The target is the bacterial mRNA interferase YafQ.

Target sequence: MTSKKTAKDKRAVLPRSSDYTKEFLADWQRLSRSGRYDMGKLKQVMMLIIANDEPLGAEWVDHALSGNQWKNCRELHVGGNFLLIYRIEPLSKFEMVVFVRTGTHSELFK

Starting nanobody, numbered sequentially along the chain: QVQLQESGGGLVQAGGSLRLSCAASGSISSDSVMGWYRQAPGKQREFVAISSVSSRKYAGSVKGRFTISRDNAKNTVYLQMNSLEPEDTAVYYCNVLEFPHVYWGQGTQVTVSA

A model of the two together, with the target as the first chain:
Amino acid sequence: MTSKKTAKDKRAVLPRSSDYTKEFLADWQRLSRSGRYDMGKLKQVMMLIIANDEPLGAEWVDHALSGNQWKNCRELHVGGNFLLIYRIEPLSKFEMVVFVRTGTHSELFK
Amino acid sequence: QVQLQESGGGLVQAGGSLRLSCAASGSISSDSVMGWYRQAPGKQREFVAISSVSSRKYAGSVKGRFTISRDNAKNTVYLQMNSLEPEDTAVYYCNVLEFPHVYWGQGTQVTVSA
């Protein structure tokens, strides 16, 4: 008998559907206008989350947030003080990622 | 509105190669992220590869055999598939994240015979 795998390891996981909060759209527009933030890298990690192939690499510092206002939310570092907050919502056969906020730590955690 | 069209699929014997293309017919930014996915008969769609400005990422099952590349002047992403196996038989789809939307192509069939 070879090593056992979890059910997830034996089958392909589905890519996630995506959605966005109104706040995320406003954050995106603000950061894009500033020109100071690597929006390409933000897009990269958003597509990695949508692809749902494997856990994000350690370089993203992806972790769960605590507190009732961040229920079911995770945070990662796009770079430096540039953050992405998202949540995963289960659906019947797949998951949906909702992109909740993006910006600096001070903007998001006053 | 972005429309994506995959091409280059077909029937090939195991061990063979194919090159898929996915052309975008709308305006997309040069820093958009494009990817490839596949869905085998009776299975769920799964990730194959992603191309971003700074990196490429592959599913473990295709590493070393498949290569994603991109021609920004043509708004086209490619998937070079080498050493094909029957398990690679699937409809292959491309997508693009052009915020705030993710757009998907209609797919191209790849069939790998033993």

All structures and outcomes here are computed, and none has been checked by experiment.

Does L97V, in the binder's CDR3, improve the fit with the target?

Prediction: No, modelled binding becomes far worse. L97 lies against target K43, M46 and M47, whereas the valine variant cannot be placed reliably on the target. Valine is shorter and branches nearer the backbone, so it probably fails to reach this greasy patch. The starting nanobody remains the working design.

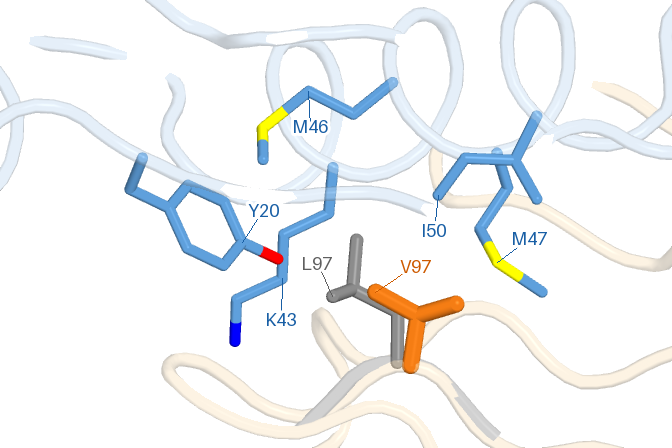
L97V, laid onto the earlier pose near target K43, M46 and M47, with the old side chain gray, the new one orange and target residues blue. The close-ups each come from a single predicted structure, whose polar contacts are dashed; only those that persist from model to model count as bonds in the text.

Would Y58F, in CDR2, compromise the binder's hold on the target?

Prediction: Unlikely; the hold is expected to tighten. Y58 only grazes target D53, and phenylalanine, lacking the hydroxyl, makes no lasting contact. Elsewhere, binder S52 gains a hydrogen bond to target Q44, but the contacts at 58 do not explain the gain. Y58F joins the working design.

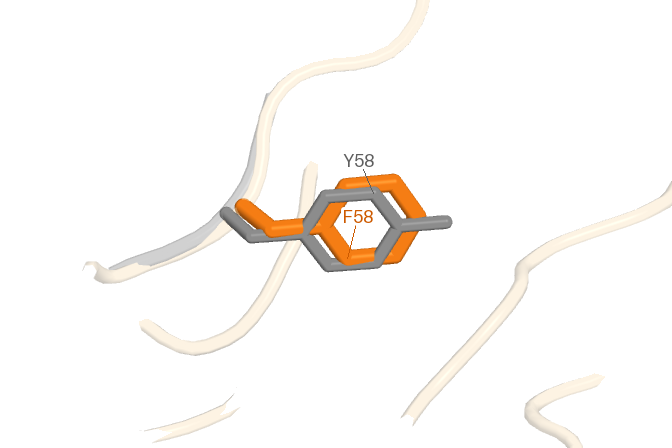
Y58F, with no target residue close enough to be drawn.

Would the CDR1 variant S32D/V33L outcompete the working design?

Prediction: No, it would plausibly lose by a wide margin. S32 hardly meets target K43, while D32 forms a salt bridge with it. L33 touches target K43, Q44 and M47, just as valine does. However, binder S29 and S52 lose their hydrogen bonds to target K43 and Q44, and binder D31 leaves target G40. The added bulk or charge may unsettle the loop, though neither edit can be blamed alone. Both are dropped.

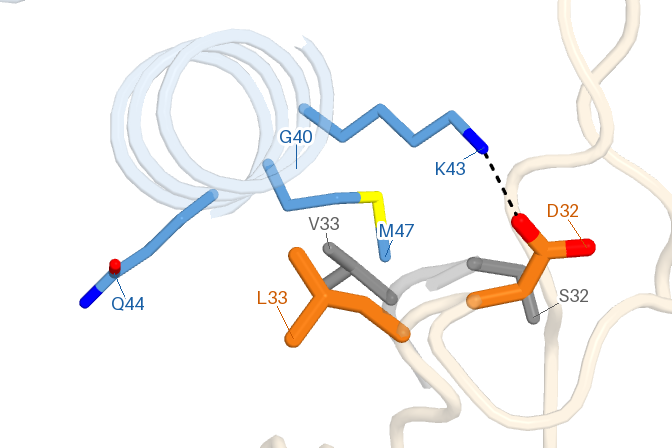
S32D/V33L beside target G40, K43, Q44 and M47.

Does P100V, in CDR3, bring about stronger binding?

Prediction: Yes, much stronger binding is computed. Proline contacts only target Y20. Valine nestles among target Y20, F24, M46 and F99, and its backbone hydrogen-bonds to target S18. Unlike proline, valine has a backbone NH to donate, which may let the loop engage this strand.

The binder also shifts. Its D31 and F47 gain backbone hydrogen bonds with target K43 and D53, respectively, and its Y37 trades target P15 for D53, while its S29 loses the bond to target K43. P100V is carried forward.

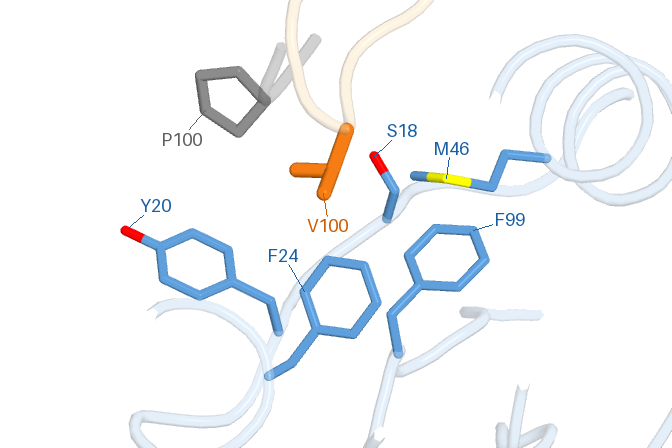
P100V near target S18, Y20, F24, M46 and F99, with the old binder laid onto the new pose.

Is D31G/L97A, spanning CDR1 and CDR3, likely to hurt the interaction?

Prediction: Yes, it likely hurts it badly. D31 holds target K43 through a salt bridge and a backbone hydrogen bond, and L97 rests against the same lysine. With the charge and most of the leucine side chain gone, no dependable binding arrangement emerges. Given L97V, the alanine could suffice to explain this, so the cost of D31G is unknown. The pair is discarded.

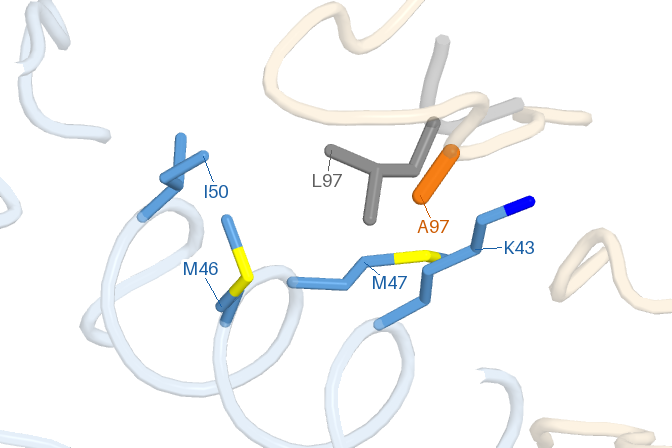
L97A beside target K43, M46, M47 and I50.

Does K57L, in CDR2, improve complementarity at the interface?

Prediction: No, modelled binding is about the same. The lysine's salt bridge to target E59 disappears, and leucine only brushes target Q44 and L48. Binder I50 gains contact with target L48, and binder S55 forms a backbone hydrogen bond with target Q44. These may compensate, or the salt bridge may contribute little. The working design keeps K57.

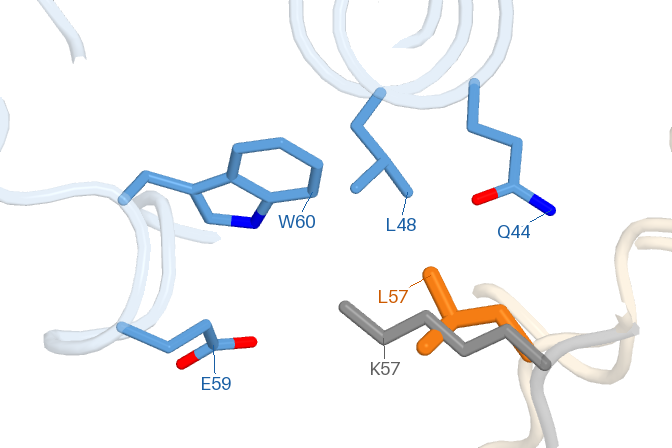
K57L near target Q44, L48, E59 and W60.

Would V33A/V102L, in CDR1 and CDR3, loosen the binder's grip?

Prediction: Unlikely; the grip would probably tighten. Alanine largely gives up the contacts of V33 with target K43 and M47. L102 keeps valine's contacts with target M47 and I50 and extends to A51, while binder L97 regains target M46 and M47. Binder S52 and S55 lose their hydrogen bonds to target Q44, with S52 bonding to the backbone of target G40 instead.

Less bulk at 33 and more reach at 102 may seat the binder better on this hydrophobic helix, but the credit cannot be divided. Both edits enter the working design.

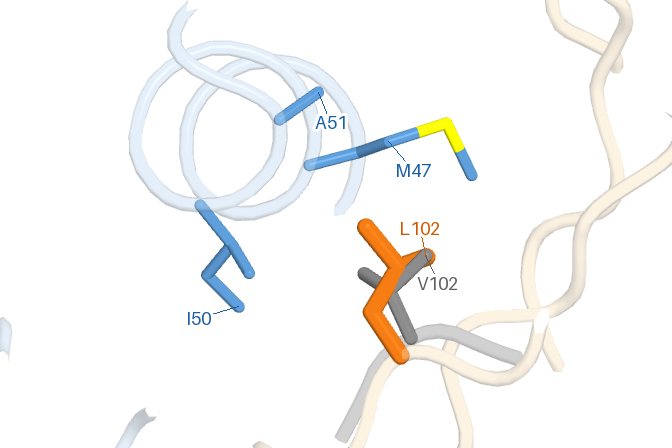
V102L against target M47, I50 and A51.

Would S55G/F58Y, in CDR2, beat the working design for the target?

Prediction: Plausibly not; they look evenly matched. S55 skims target G40, K41 and Q44, whereas glycine makes a backbone hydrogen bond to target Q44. Neither aromatic residue at 58 keeps a steady contact. The binder's own Q44 gains contacts with target A12 and D53, with no evident benefit. Since this pair undoes Y58F at no net cost, the advantage of phenylalanine may depend on context. Neither edit is kept.

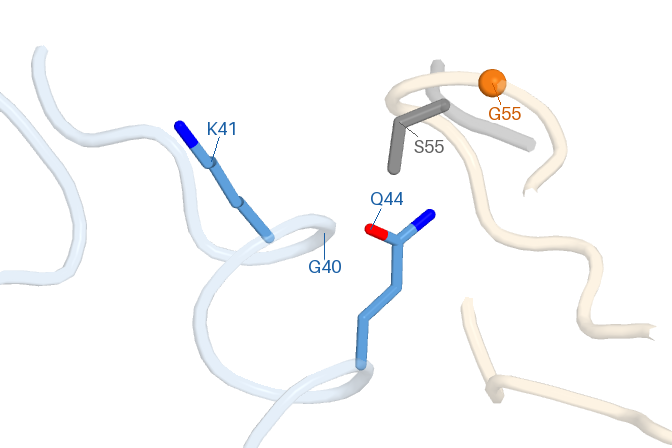
S55G beside target G40, K41 and Q44.

Does L97T, in CDR3, strengthen binding?

Prediction: No, computed binding weakens sharply. Leucine sits against target K43, M46 and M47, and the threonine variant finds no trustworthy placement. Threonine is shaped like valine and adds a hydroxyl beside two methionines. Because nonpolar valine fares just as poorly, lost reach is the simpler explanation. L97 stays.

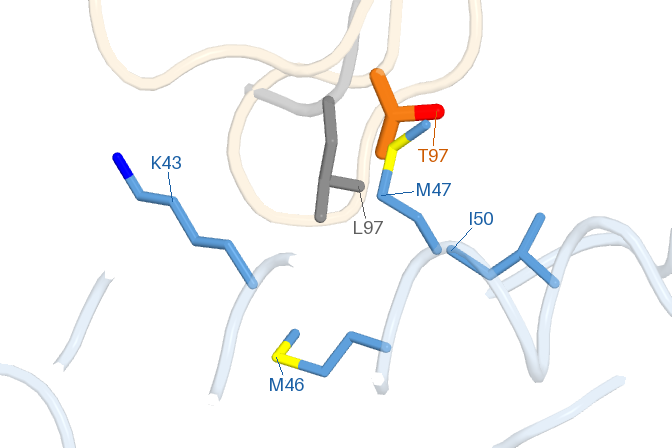
L97T near target K43, M46, M47 and I50.

Is V53P/S54T, in CDR2, likely to harm the interaction?

Prediction: No, the interaction probably stays the same. Proline loses the contact of V53 with target G40. T54 hydrogen-bonds to target D38, where serine has no regular partner, and binder S55 gains a hydrogen bond to target Q44. These exchanges may cancel or may each matter little. The working design is unchanged.

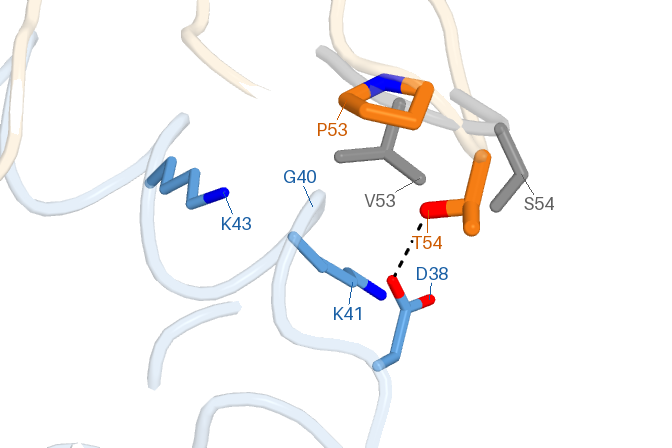
V53P/S54T near target D38, G40, K41 and K43.

Does A33V/V100G, in CDR1 and CDR3, make the surfaces fit better?

Prediction: No, modelled binding is far worse. A33 only lightly touches target K43 and M47, while V100 bonds to target S18 and lies against target Y20 and F99. The variant has no reliable docked arrangement. Earlier working designs accommodate V33, so suspicion falls on glycine, which removes the hydrophobic side chain and makes the loop more flexible. That remains an inference, and both edits are dropped.

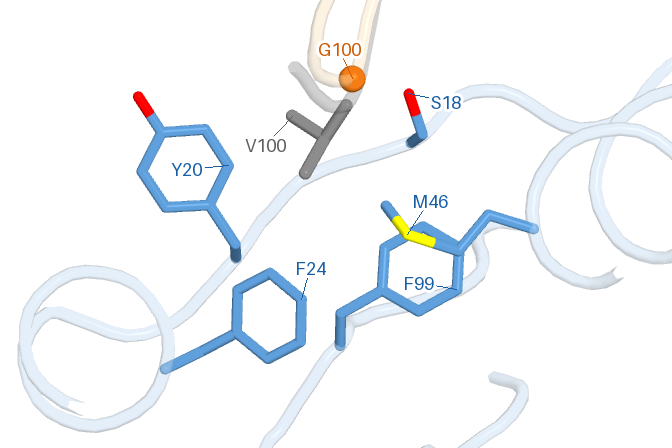
V100G among target S18, Y20, F24, M46 and F99.

Would V53S, in CDR2, compromise the hold on the target?

Prediction: Unlikely; the hold probably stays the same. Valine rests on target G40, and the smaller, polar serine scarcely reaches it. Together with the proline variant, this suggests that the contact contributes little. V53 is retained.

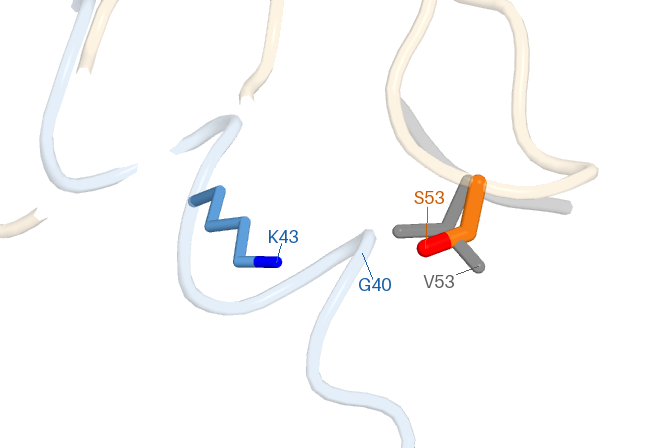
V53S beside target G40 and K43.

Would K57L, now tried with A33 and L102 in place, outcompete the working design?

Prediction: Plausibly not; the two look about equal. Lysine contacts target Q44 and pairs with target E59, while leucine makes only glancing contact with target Q44 and L48. Binder I50 picks up target L48, and binder S52 and S55 hydrogen-bond to target Q44. The salt bridge again appears replaceable, and K57 stays.

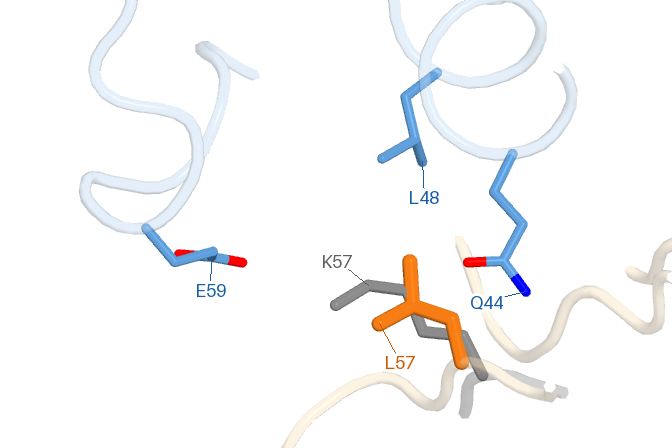
K57L near target Q44, L48 and E59.

Does F99Y, in the binder's CDR3, give stronger binding than the working design?

Prediction: No, binding is expected to weaken. The binder's F99 sits in a hydrophobic pocket of target Y20, F24, L25 and W28. Tyrosine keeps only L25 and W28, probably because its hydroxyl is awkward to bury and displaces the ring. New contacts from binder A33 to target K43 and binder I50 to target L48 do not make up the difference. The edit is discarded.

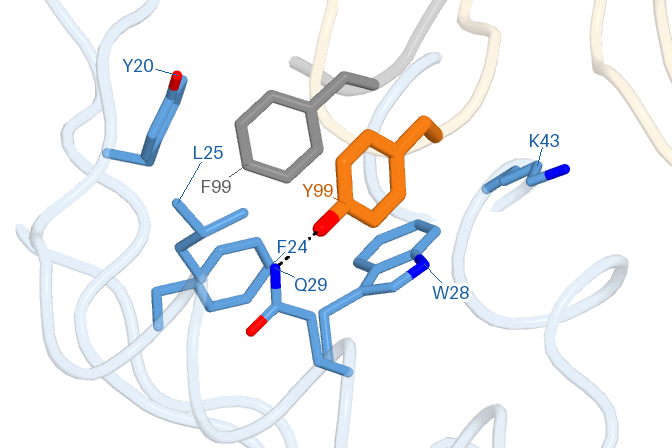
F99Y among target Y20, F24, L25 and W28.

Is A33Y, in CDR1, likely to hurt the interaction?

Prediction: Yes, it likely does so severely. Alanine just grazes target K43 and M47, whereas tyrosine presses against target M47, L48 and A51. The binder moves, its D31 loses the backbone hydrogen bond to target K43, and its Y37 loses target A51 and D53. The ring seems to win its contacts by pushing others apart. A33 remains.

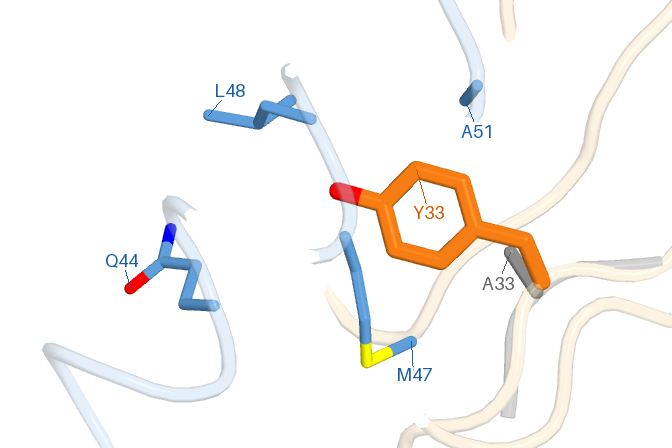
A33Y near target Q44, M47, L48 and A51, with the old binder laid onto the new pose.

Does K57N/V100P, in CDR2 and CDR3, improve complementarity?

Prediction: No, computed binding worsens. Asparagine exchanges the lysine's contacts with target Q44 and E59 for one with target L48. Proline keeps target Y20 but loses target F99 and the hydrogen bond to target S18. The binder shifts, reversing several contact changes seen with P100V. As K57L makes little difference, proline is the likelier cause, although asparagine is untested alone. Neither edit is adopted.

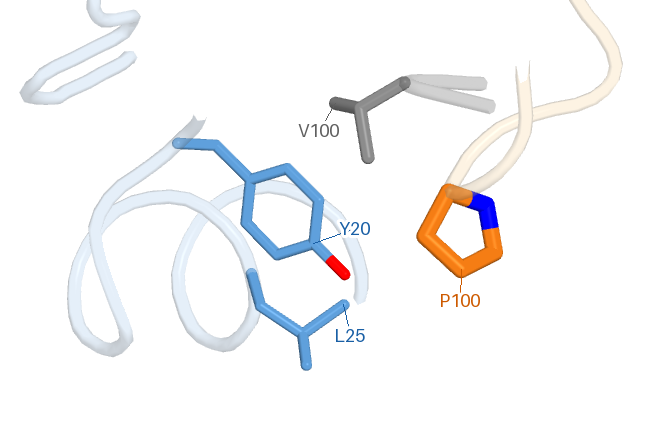
V100P near target Y20 and L25, with the old binder laid onto the new pose.

Would G35Y, at the end of CDR1, weaken the binder's hold?

Prediction: Yes, it would probably weaken it greatly. Glycine has only faint contact with target M47. Tyrosine leans on that methionine and hydrogen-bonds to the backbone of target Q44. Meanwhile, binder F47 loses target L48, binder S52 loses its bond to target G40, and binder K57 loses its salt bridge to target E59. As at 33, a large ring appears to crowd the target helix. G35 is kept.

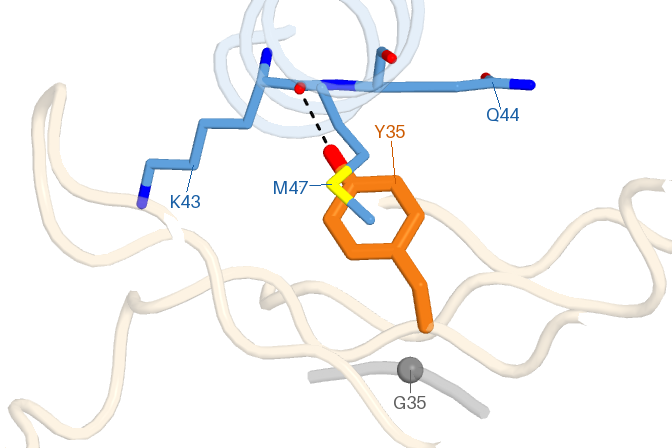
G35Y beside target K43, Q44 and M47.

The best design overall carries V33A/Y58F/P100V/V102L. It is predicted to bind far better than the starting nanobody, and its interface is modelled with confidence.

Final sequence: QVQLQESGGGLVQAGGSLRLSCAASGSISSDSAMGWYRQAPGKQREFVAISSVSSRKFAGSVKGRFTISRDNAKNTVYLQMNSLEPEDTAVYYCNVLEFVHLYWGQGTQVTVSA

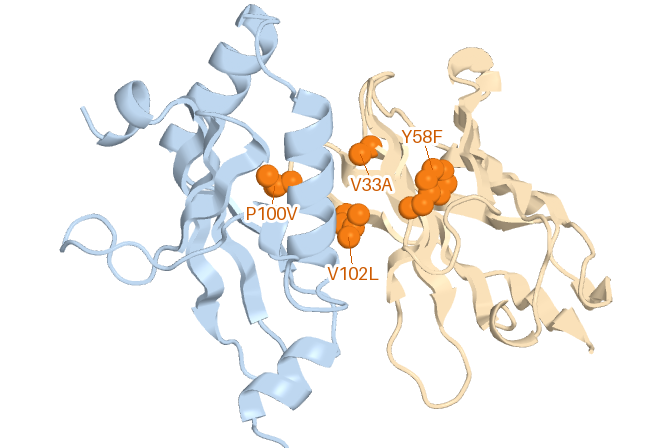
The final complex, with the target pale blue, the binder pale orange and side chains that differ from the start as orange spheres.

For YafQ, the predictions favor a hydrophobic CDR3 with closely fitted side chains. Binder position 97 calls for leucine's reach toward target K43, M46 and M47. Position 99 prefers phenylalanine to tyrosine in the pocket of target Y20, F24, L25 and W28. Position 100 suits valine, which combines contact with target Y20 and F99 with a backbone hydrogen bond to target S18. Leucine at 102, against target M47, I50 and A51, is favored together with alanine at 33.

Around this core, binder D31 pairs with target K43, and framework residues Y37, F47 and W104 cover the region from target M47 to D53, though their individual contributions are untested. Binder positions 53, 54, 55 and 57 look tolerant of the edits tried, and the benefit of F58 remains unexplained. The predictions argue against shorter side chains at 97, a hydroxyl on the ring at 99, proline or probably glycine at 100, and bulky rings at 33 or 35, where new contacts come at the expense of existing ones.